The target is an antibiotic biosynthesis monooxygenase from Actinomycetota, or possibly one domain of it.

Target sequence: MIRSVLYLRPCADAGAEIVDFYRRHRVLERAAQQDGCLGAELQLPTKGSGDVLVTALWRDADAYRGWLDNPVRAENADVLGYLVENFDAGVSGETYEVVLRVEPR

Starting nanobody, numbered sequentially along the chain: QVQLVESGGGLVQPGGSLRLSCAASGFNISDYIMNWYRQVPGQGLEWVTSILPDGRTLYADSVKGRFTVSRDNPKSTVSLQMNSLKPEDTGVYYCMARQKKKKKNAHWGQGTQVTVSS

All the structures and binding outcomes here come from computation, and none has been measured.

Q: In the starting binder, our first reference, N28 has no steady contact and I33 rests against target Y82. R56 hydrogen-bonds to target N76 and forms a salt bridge with D78. Should we expect N28T/I33V/R56T to leave binding intact, or change it?

A: Change it, for the worse, in the prediction. The variant has no reliable docking position, so its contacts can't be read. Threonine cannot replace arginine's charge pairing, a plausible cost, but any of the mutations could be responsible.

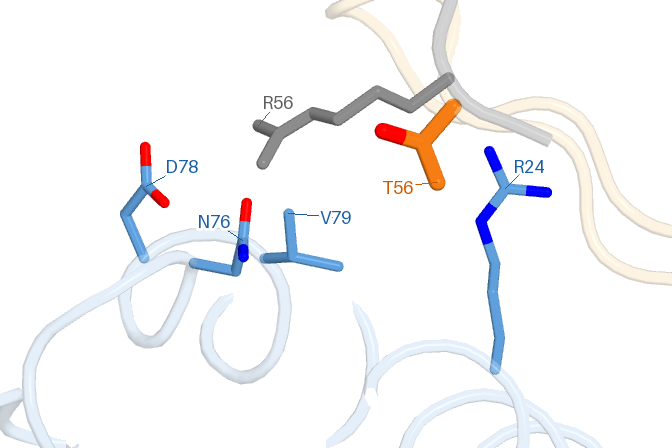
R56T near target R24, N76, D78 and V79, with the old side chain in gray, the new one in orange and target residues in blue. In every panel, a dashed line is a polar contact in that particular model; some don't hold up in repeat predictions, and the text doesn't count them.

Q: Binder L52 leans on target V79, the backbone of Y59 hydrogen-bonds to target D20, and K104 has no lasting partner. Is L52E/Y59N/K104P a predicted gain, a loss, or neutral?

A: A loss, with no trustworthy pose. Glutamate puts a charge beside a greasy valine, and proline restricts the CDR3 backbone. Either could hurt, though neither is tested separately.

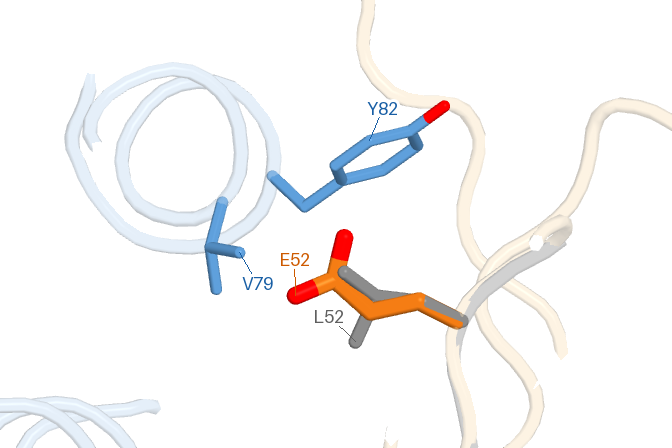
L52E beside target V79 and Y82, with the variant overlaid on the reference pose.

Q: Binder D54, in CDR2, sits close to another negative charge, target D78. Can D54N out-bind the reference?

A: No, it is predicted to fall short, and its placement is uncertain. Removing a repulsion looks attractive on paper, so the contacts don't explain this. Perhaps the aspartate helps shape the CDR2 turn.

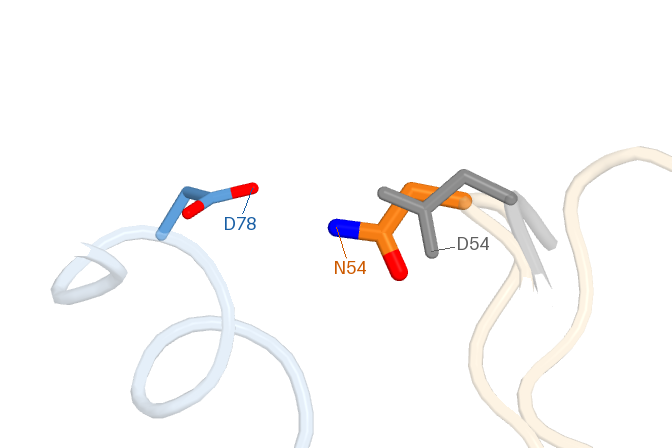
D54N beside target D78, with the variant overlaid on the reference pose.

Q: Binder T57 hydrogen-bonds through its backbone to target R24. R98, in CDR3, touches target C11 and hydrogen-bonds to the backbone of Y82. Will T57K/R98L preserve binding, or shift it?

A: Shift it, downward, according to the model, which finds no convincing complex. A leucine side chain cannot make arginine's hydrogen bond, and lysine brings positive charge toward target R24. Both are plausible liabilities.

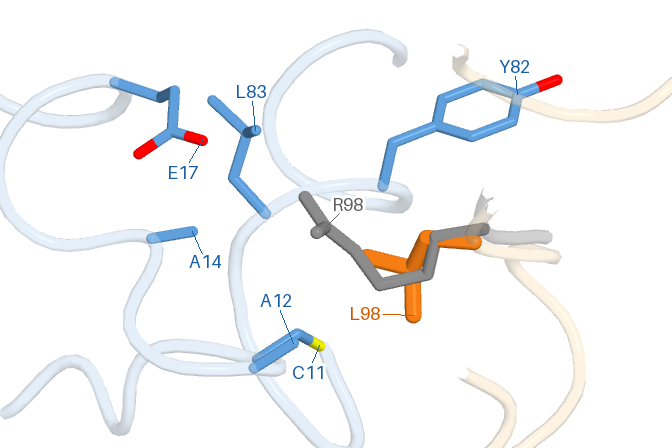
R98L among target C11, E17, Y82 and L83.

Q: Binder I33, in CDR1, lies against target Y82. Taken alone, is I33V a gain, a loss, or neutral?

A: A predicted gain, and it becomes the reference. Valine keeps the Y82 contact with one less carbon. Binder S50 gains a hydrogen bond to target E17, L58 also reaches E17, and D61 settles against target R23, while R56 gives up its bond to N76. The smaller side chain may let the surfaces seat better. This also suggests that the first variant's trouble involved N28T or R56T.

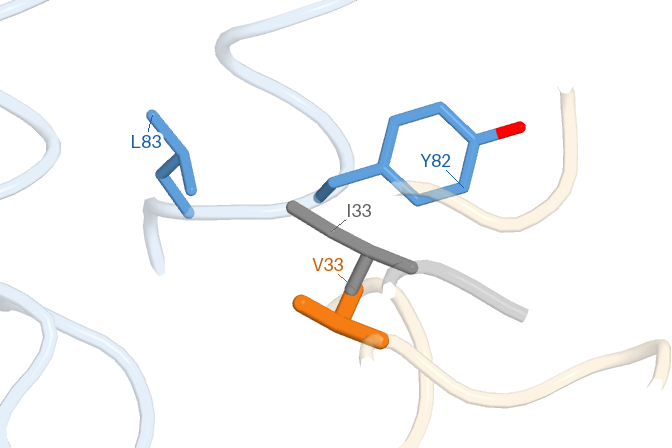
I33V next to target Y82 and L83.

Q: Binder S50 now hydrogen-bonds to target E17, Y59 only grazes target D20 and R24, and K100 lies along target G81 and Y82. Can S50T/Y59S/K100S beat the reference?

A: Yes, the model says it can, and all three mutations carry forward. S59 makes a backbone hydrogen bond to target D20, S100 keeps the Y82 contact, and T50 only brushes E17. Binder Y37 loses a hydrogen bond to the target's D13 backbone, and R98 loses a salt bridge with E17. Smaller residues at 59 and 100 may ease the fit, but the credit belongs to the set.

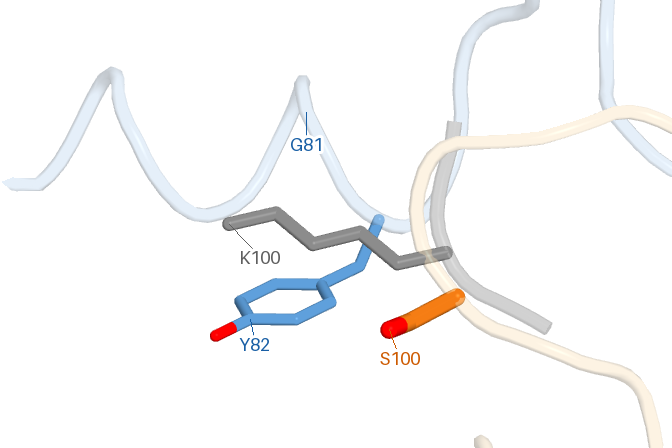
K100S beside target G81 and Y82.

Q: Binder R56 pairs with target D78 and rests on V79, while S59 has its backbone bond to target D20. Should R56T/S59Y leave binding intact, or change it?

A: Change it, much for the worse, with no dependable pose in the prediction. The variant removes arginine's charge and undoes part of the previous gain. Both variants carrying R56T have lost ground, which casts suspicion on it without isolating it.

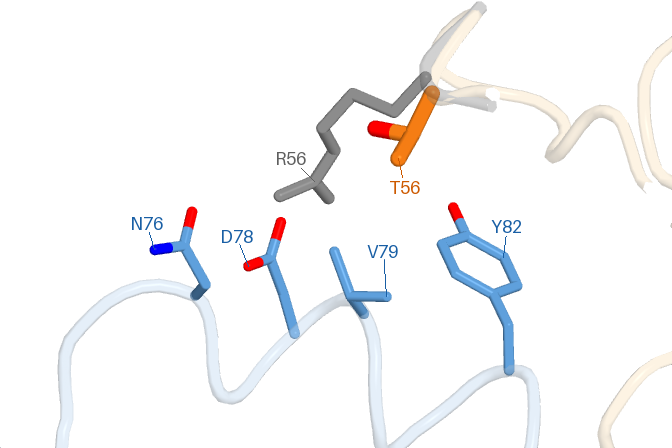
R56T near target N76, D78, V79 and Y82.

Q: Binder T57 now makes only faint contact with target R24, and Q99 has no steady partner. How should we label T57I/Q99D: gain, loss, or neutral?

A: A computed gain, and the new reference. I57 makes a backbone hydrogen bond to target R24, while D99 still has no steady contact. Binder K103 leaves target E85 to lie against C11 and hydrogen-bond to the backbones of G81 and V84. Neither new side chain grips the target, so the benefit may come indirectly, through how CDR2 and CDR3 are held.

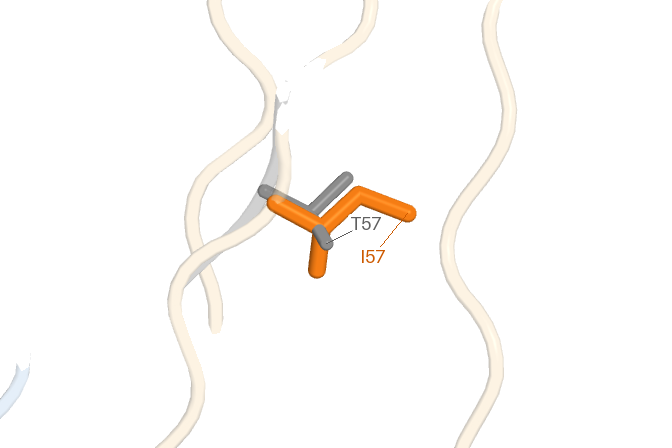
T57I, with no target residue near enough to be drawn.

Q: Binder R56 still has its salt bridge to target D78 and its contact with V79. Can R56N outperform the reference?

A: No, its predicted binding is weaker. N56 keeps the V79 contact but loses the salt bridge. With only one mutation involved, this is good evidence that the position benefits from a long, positive side chain that can reach D78.

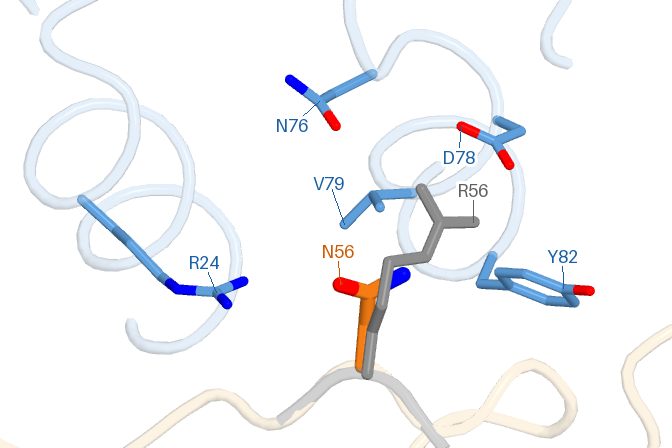
R56N near target N76, D78, V79 and Y82.

Q: Binder T50, in CDR2, lies at the edge of contact with target E17. Should we expect T50R to maintain binding, or alter it?

A: Alter it, with a steep predicted drop and no well-defined pose. An arginine near a glutamate might promise a salt bridge, but it needs room. This site has accommodated serine and threonine, and is probably too cramped for something so long.

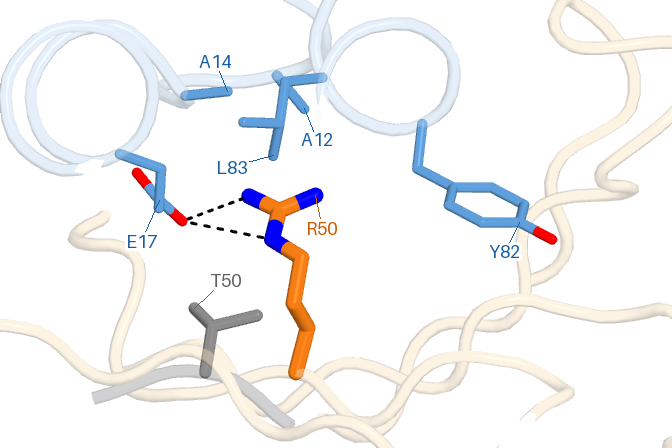
T50R among target A14, E17, Y82 and L83.

Q: Back at binder R56, with its target partners D78 and V79, is R56W a gain, a loss, or neutral?

A: A large predicted loss. Tryptophan touches target H25 and V79, but the salt bridge is gone, and binder D61 no longer lies snugly against target R23. Even moving binder D54 away from the like charge of D78 doesn't rescue it. As with asparagine, nonpolar contact seems a poor substitute for the charge pair.

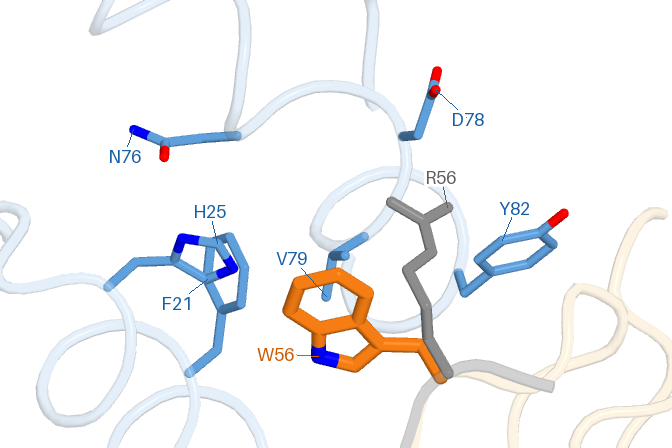
R56W near target F21, H25, D78 and V79.

Q: Binder N35 just skims target E17, L52 sits against target V79 and Y82, and P53 also meets Y82. Can N35D/L52W/P53I bind better than the reference?

A: No, it falls far short in the model and cannot be placed with confidence. Aspartate brings negative charge toward E17, tryptophan may overfill leucine's space, and losing proline may loosen CDR2. Their shares can't be separated.

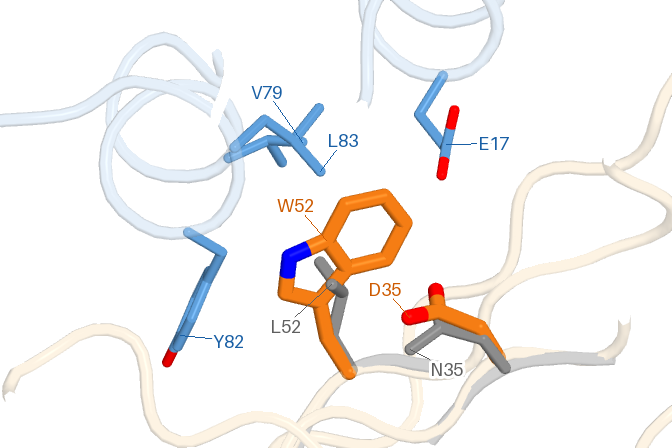
L52W and N35D near target E17, V79, Y82 and L83, with the variant overlaid on the reference pose.

Q: Binder D54 remains near target D78, and S100 touches target Y82. Will D54G/S100A leave binding as it is, or change it?

A: Change it, greatly for the worse, by prediction. G54 has no steady contact and A100 still meets Y82. Binder R56 regains target N76, L58 reaches V79 and K104 reaches E85. However, L58 leaves target D20 and F21, and S59 loses its bond to D20. A more flexible CDR2 may slip along the target, which would fit a structural role for D54, though S100A could contribute.

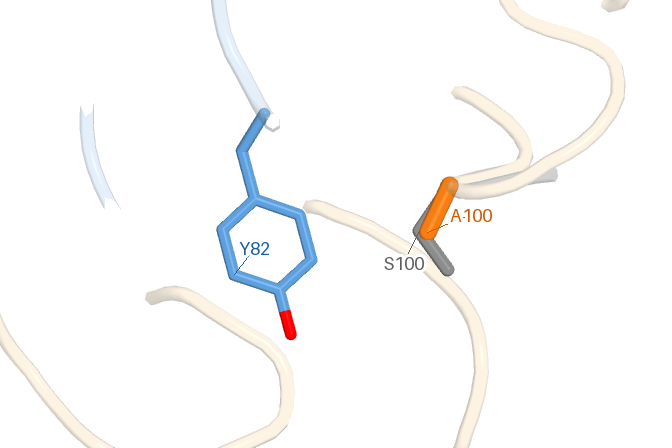
S100A beside target Y82.

Q: Binder L52 covers target V79 and Y82, while L58 nestles against target D20, F21 and L83. Is L52K/L58Y a gain, a loss, or neutral?

A: A heavy computed loss, with no credible pose. Lysine puts charge on a hydrophobic patch, and tyrosine asks for more space than leucine. Every variant replacing L52 has done worse, although each carried other mutations too.

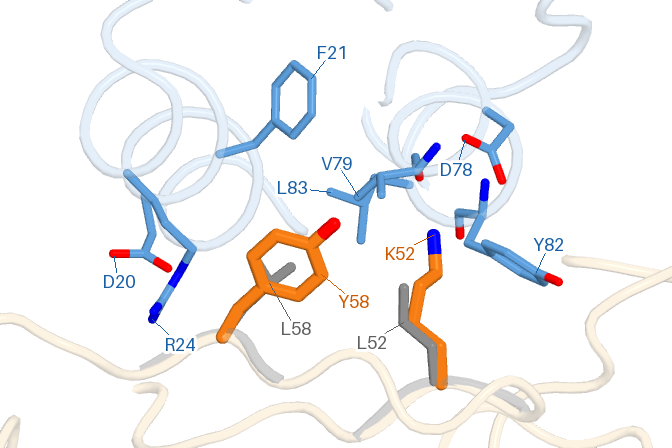
L58Y and L52K near target D20, F21, V79, Y82 and L83, with the variant overlaid on the reference pose.

Q: Binder T50 lightly touches target E17, I57 has its backbone bond to target R24, and S100 meets target Y82. Can T50S/I57T/S100K, which restores the starting residues there, out-bind the reference?

A: No, it is predicted to trail by a wide margin. S50 remains marginal at E17 and K100 still touches Y82, but T57 only grazes R24, and binder R98 loses its bond to the Y82 backbone. The earlier substitutions seem to matter as a group, perhaps by positioning backbone and neighboring side chains.

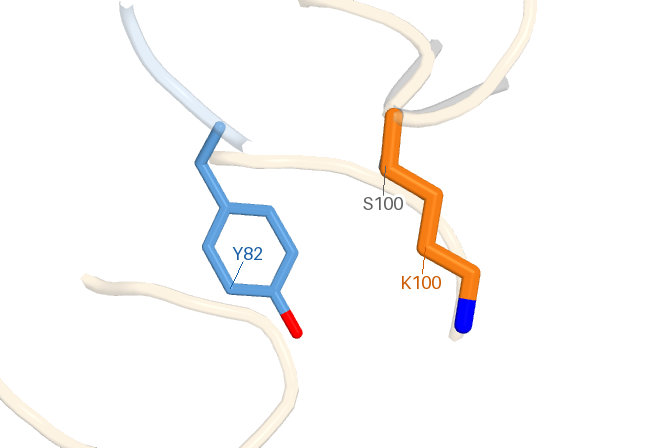
S100K beside target Y82.

Q: Binder L58 fits against target D20, F21 and L83. Should L58W alone keep binding intact, or change it?

A: Change it, sharply for the worse in the prediction, leaving the pose unresolved. Tryptophan is hydrophobic too, so size and shape are the likely problem. Together with the tyrosine variant, this suggests a space that suits leucine and excludes large rings.

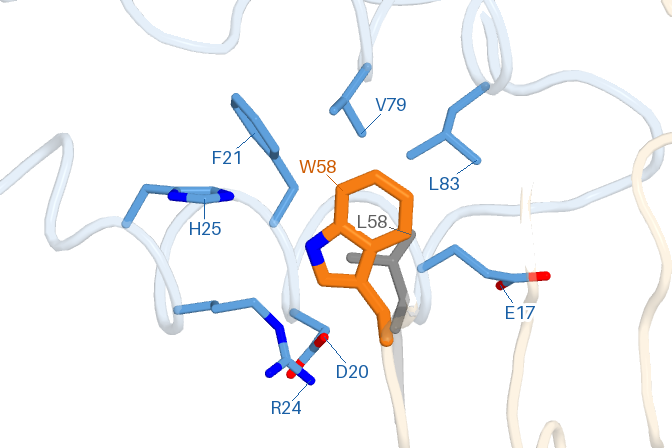
L58W among target D20, F21, R24 and L83, with the variant overlaid on the reference pose.

Q: Binder I57 bonds through its backbone to target R24. K103 lies against target C11 and hydrogen-bonds to the backbones of G81 and V84. Is I57T/K103S a gain, a loss, or neutral?

A: A predicted loss. S103 trades lysine's contacts for a hydrogen bond to target E85, T57 hardly reaches R24, and binder L58 loses target F21. Serine is probably too short to reach those backbone oxygens, but both variants returning to T57 also weaken the R24 contact, so either mutation may matter.

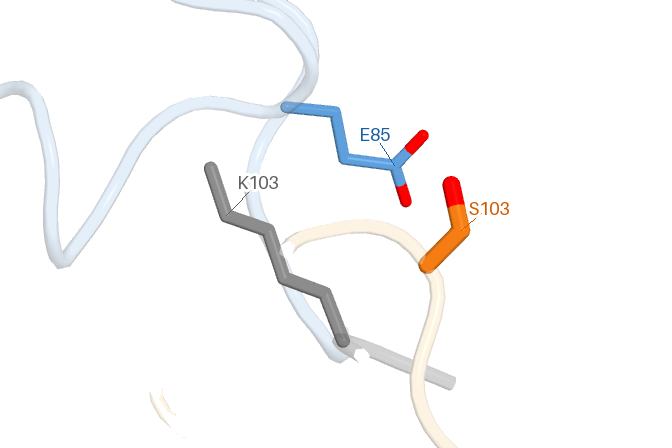
K103S beside target E85, with the reference binder overlaid on the variant's pose.

The best design overall carries I33V/S50T/T57I/Y59S/Q99D/K100S. It is predicted to bind far better than the starting nanobody, with moderate confidence in the modelled interface.

Final sequence: QVQLVESGGGLVQPGGSLRLSCAASGFNISDYVMNWYRQVPGQGLEWVTTILPDGRILSADSVKGRFTVSRDNPKSTVSLQMNSLKPEDTGVYYCMARDSKKKKNAHWGQGTQVTVSS

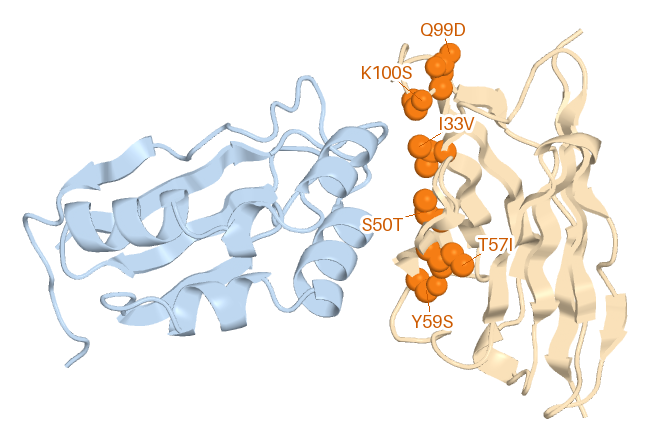
The whole final complex, with the target in pale blue, the binder in pale orange and side chains that differ from the start as orange spheres.

The predictions favor a binder that covers the target's helical residues V79, Y82 and L83, along with F21, using modestly sized side chains. Binder V33, L52, P53 and S100 gather around Y82, and L58 fits against F21 and L83. Valine at 33 and leucine at 58 are supported by single mutations. Framework W47 adds contact with target A16, E17 and D20.

Around that core, the predictions favor well-placed polar groups. Arginine at binder 56 pairs with target D78, while the long, positive R98 and K103 reach the target backbone at G81, Y82 and V84. Binder I57 and S59 offer backbone hydrogen bonds to target R24 and D20, though these residues improved the design only in combination with others. In the framework, Y37 bonds to target E17, and D61 and K64 pair with target R23 and D20.

The modelled results argue against arginine at binder 50, large rings at 58 and removing the charge at 56, and less directly against charge or extra bulk at 52. They also favor keeping D54 despite its acidic neighbor on the target, since neither variant that removed it came out ahead.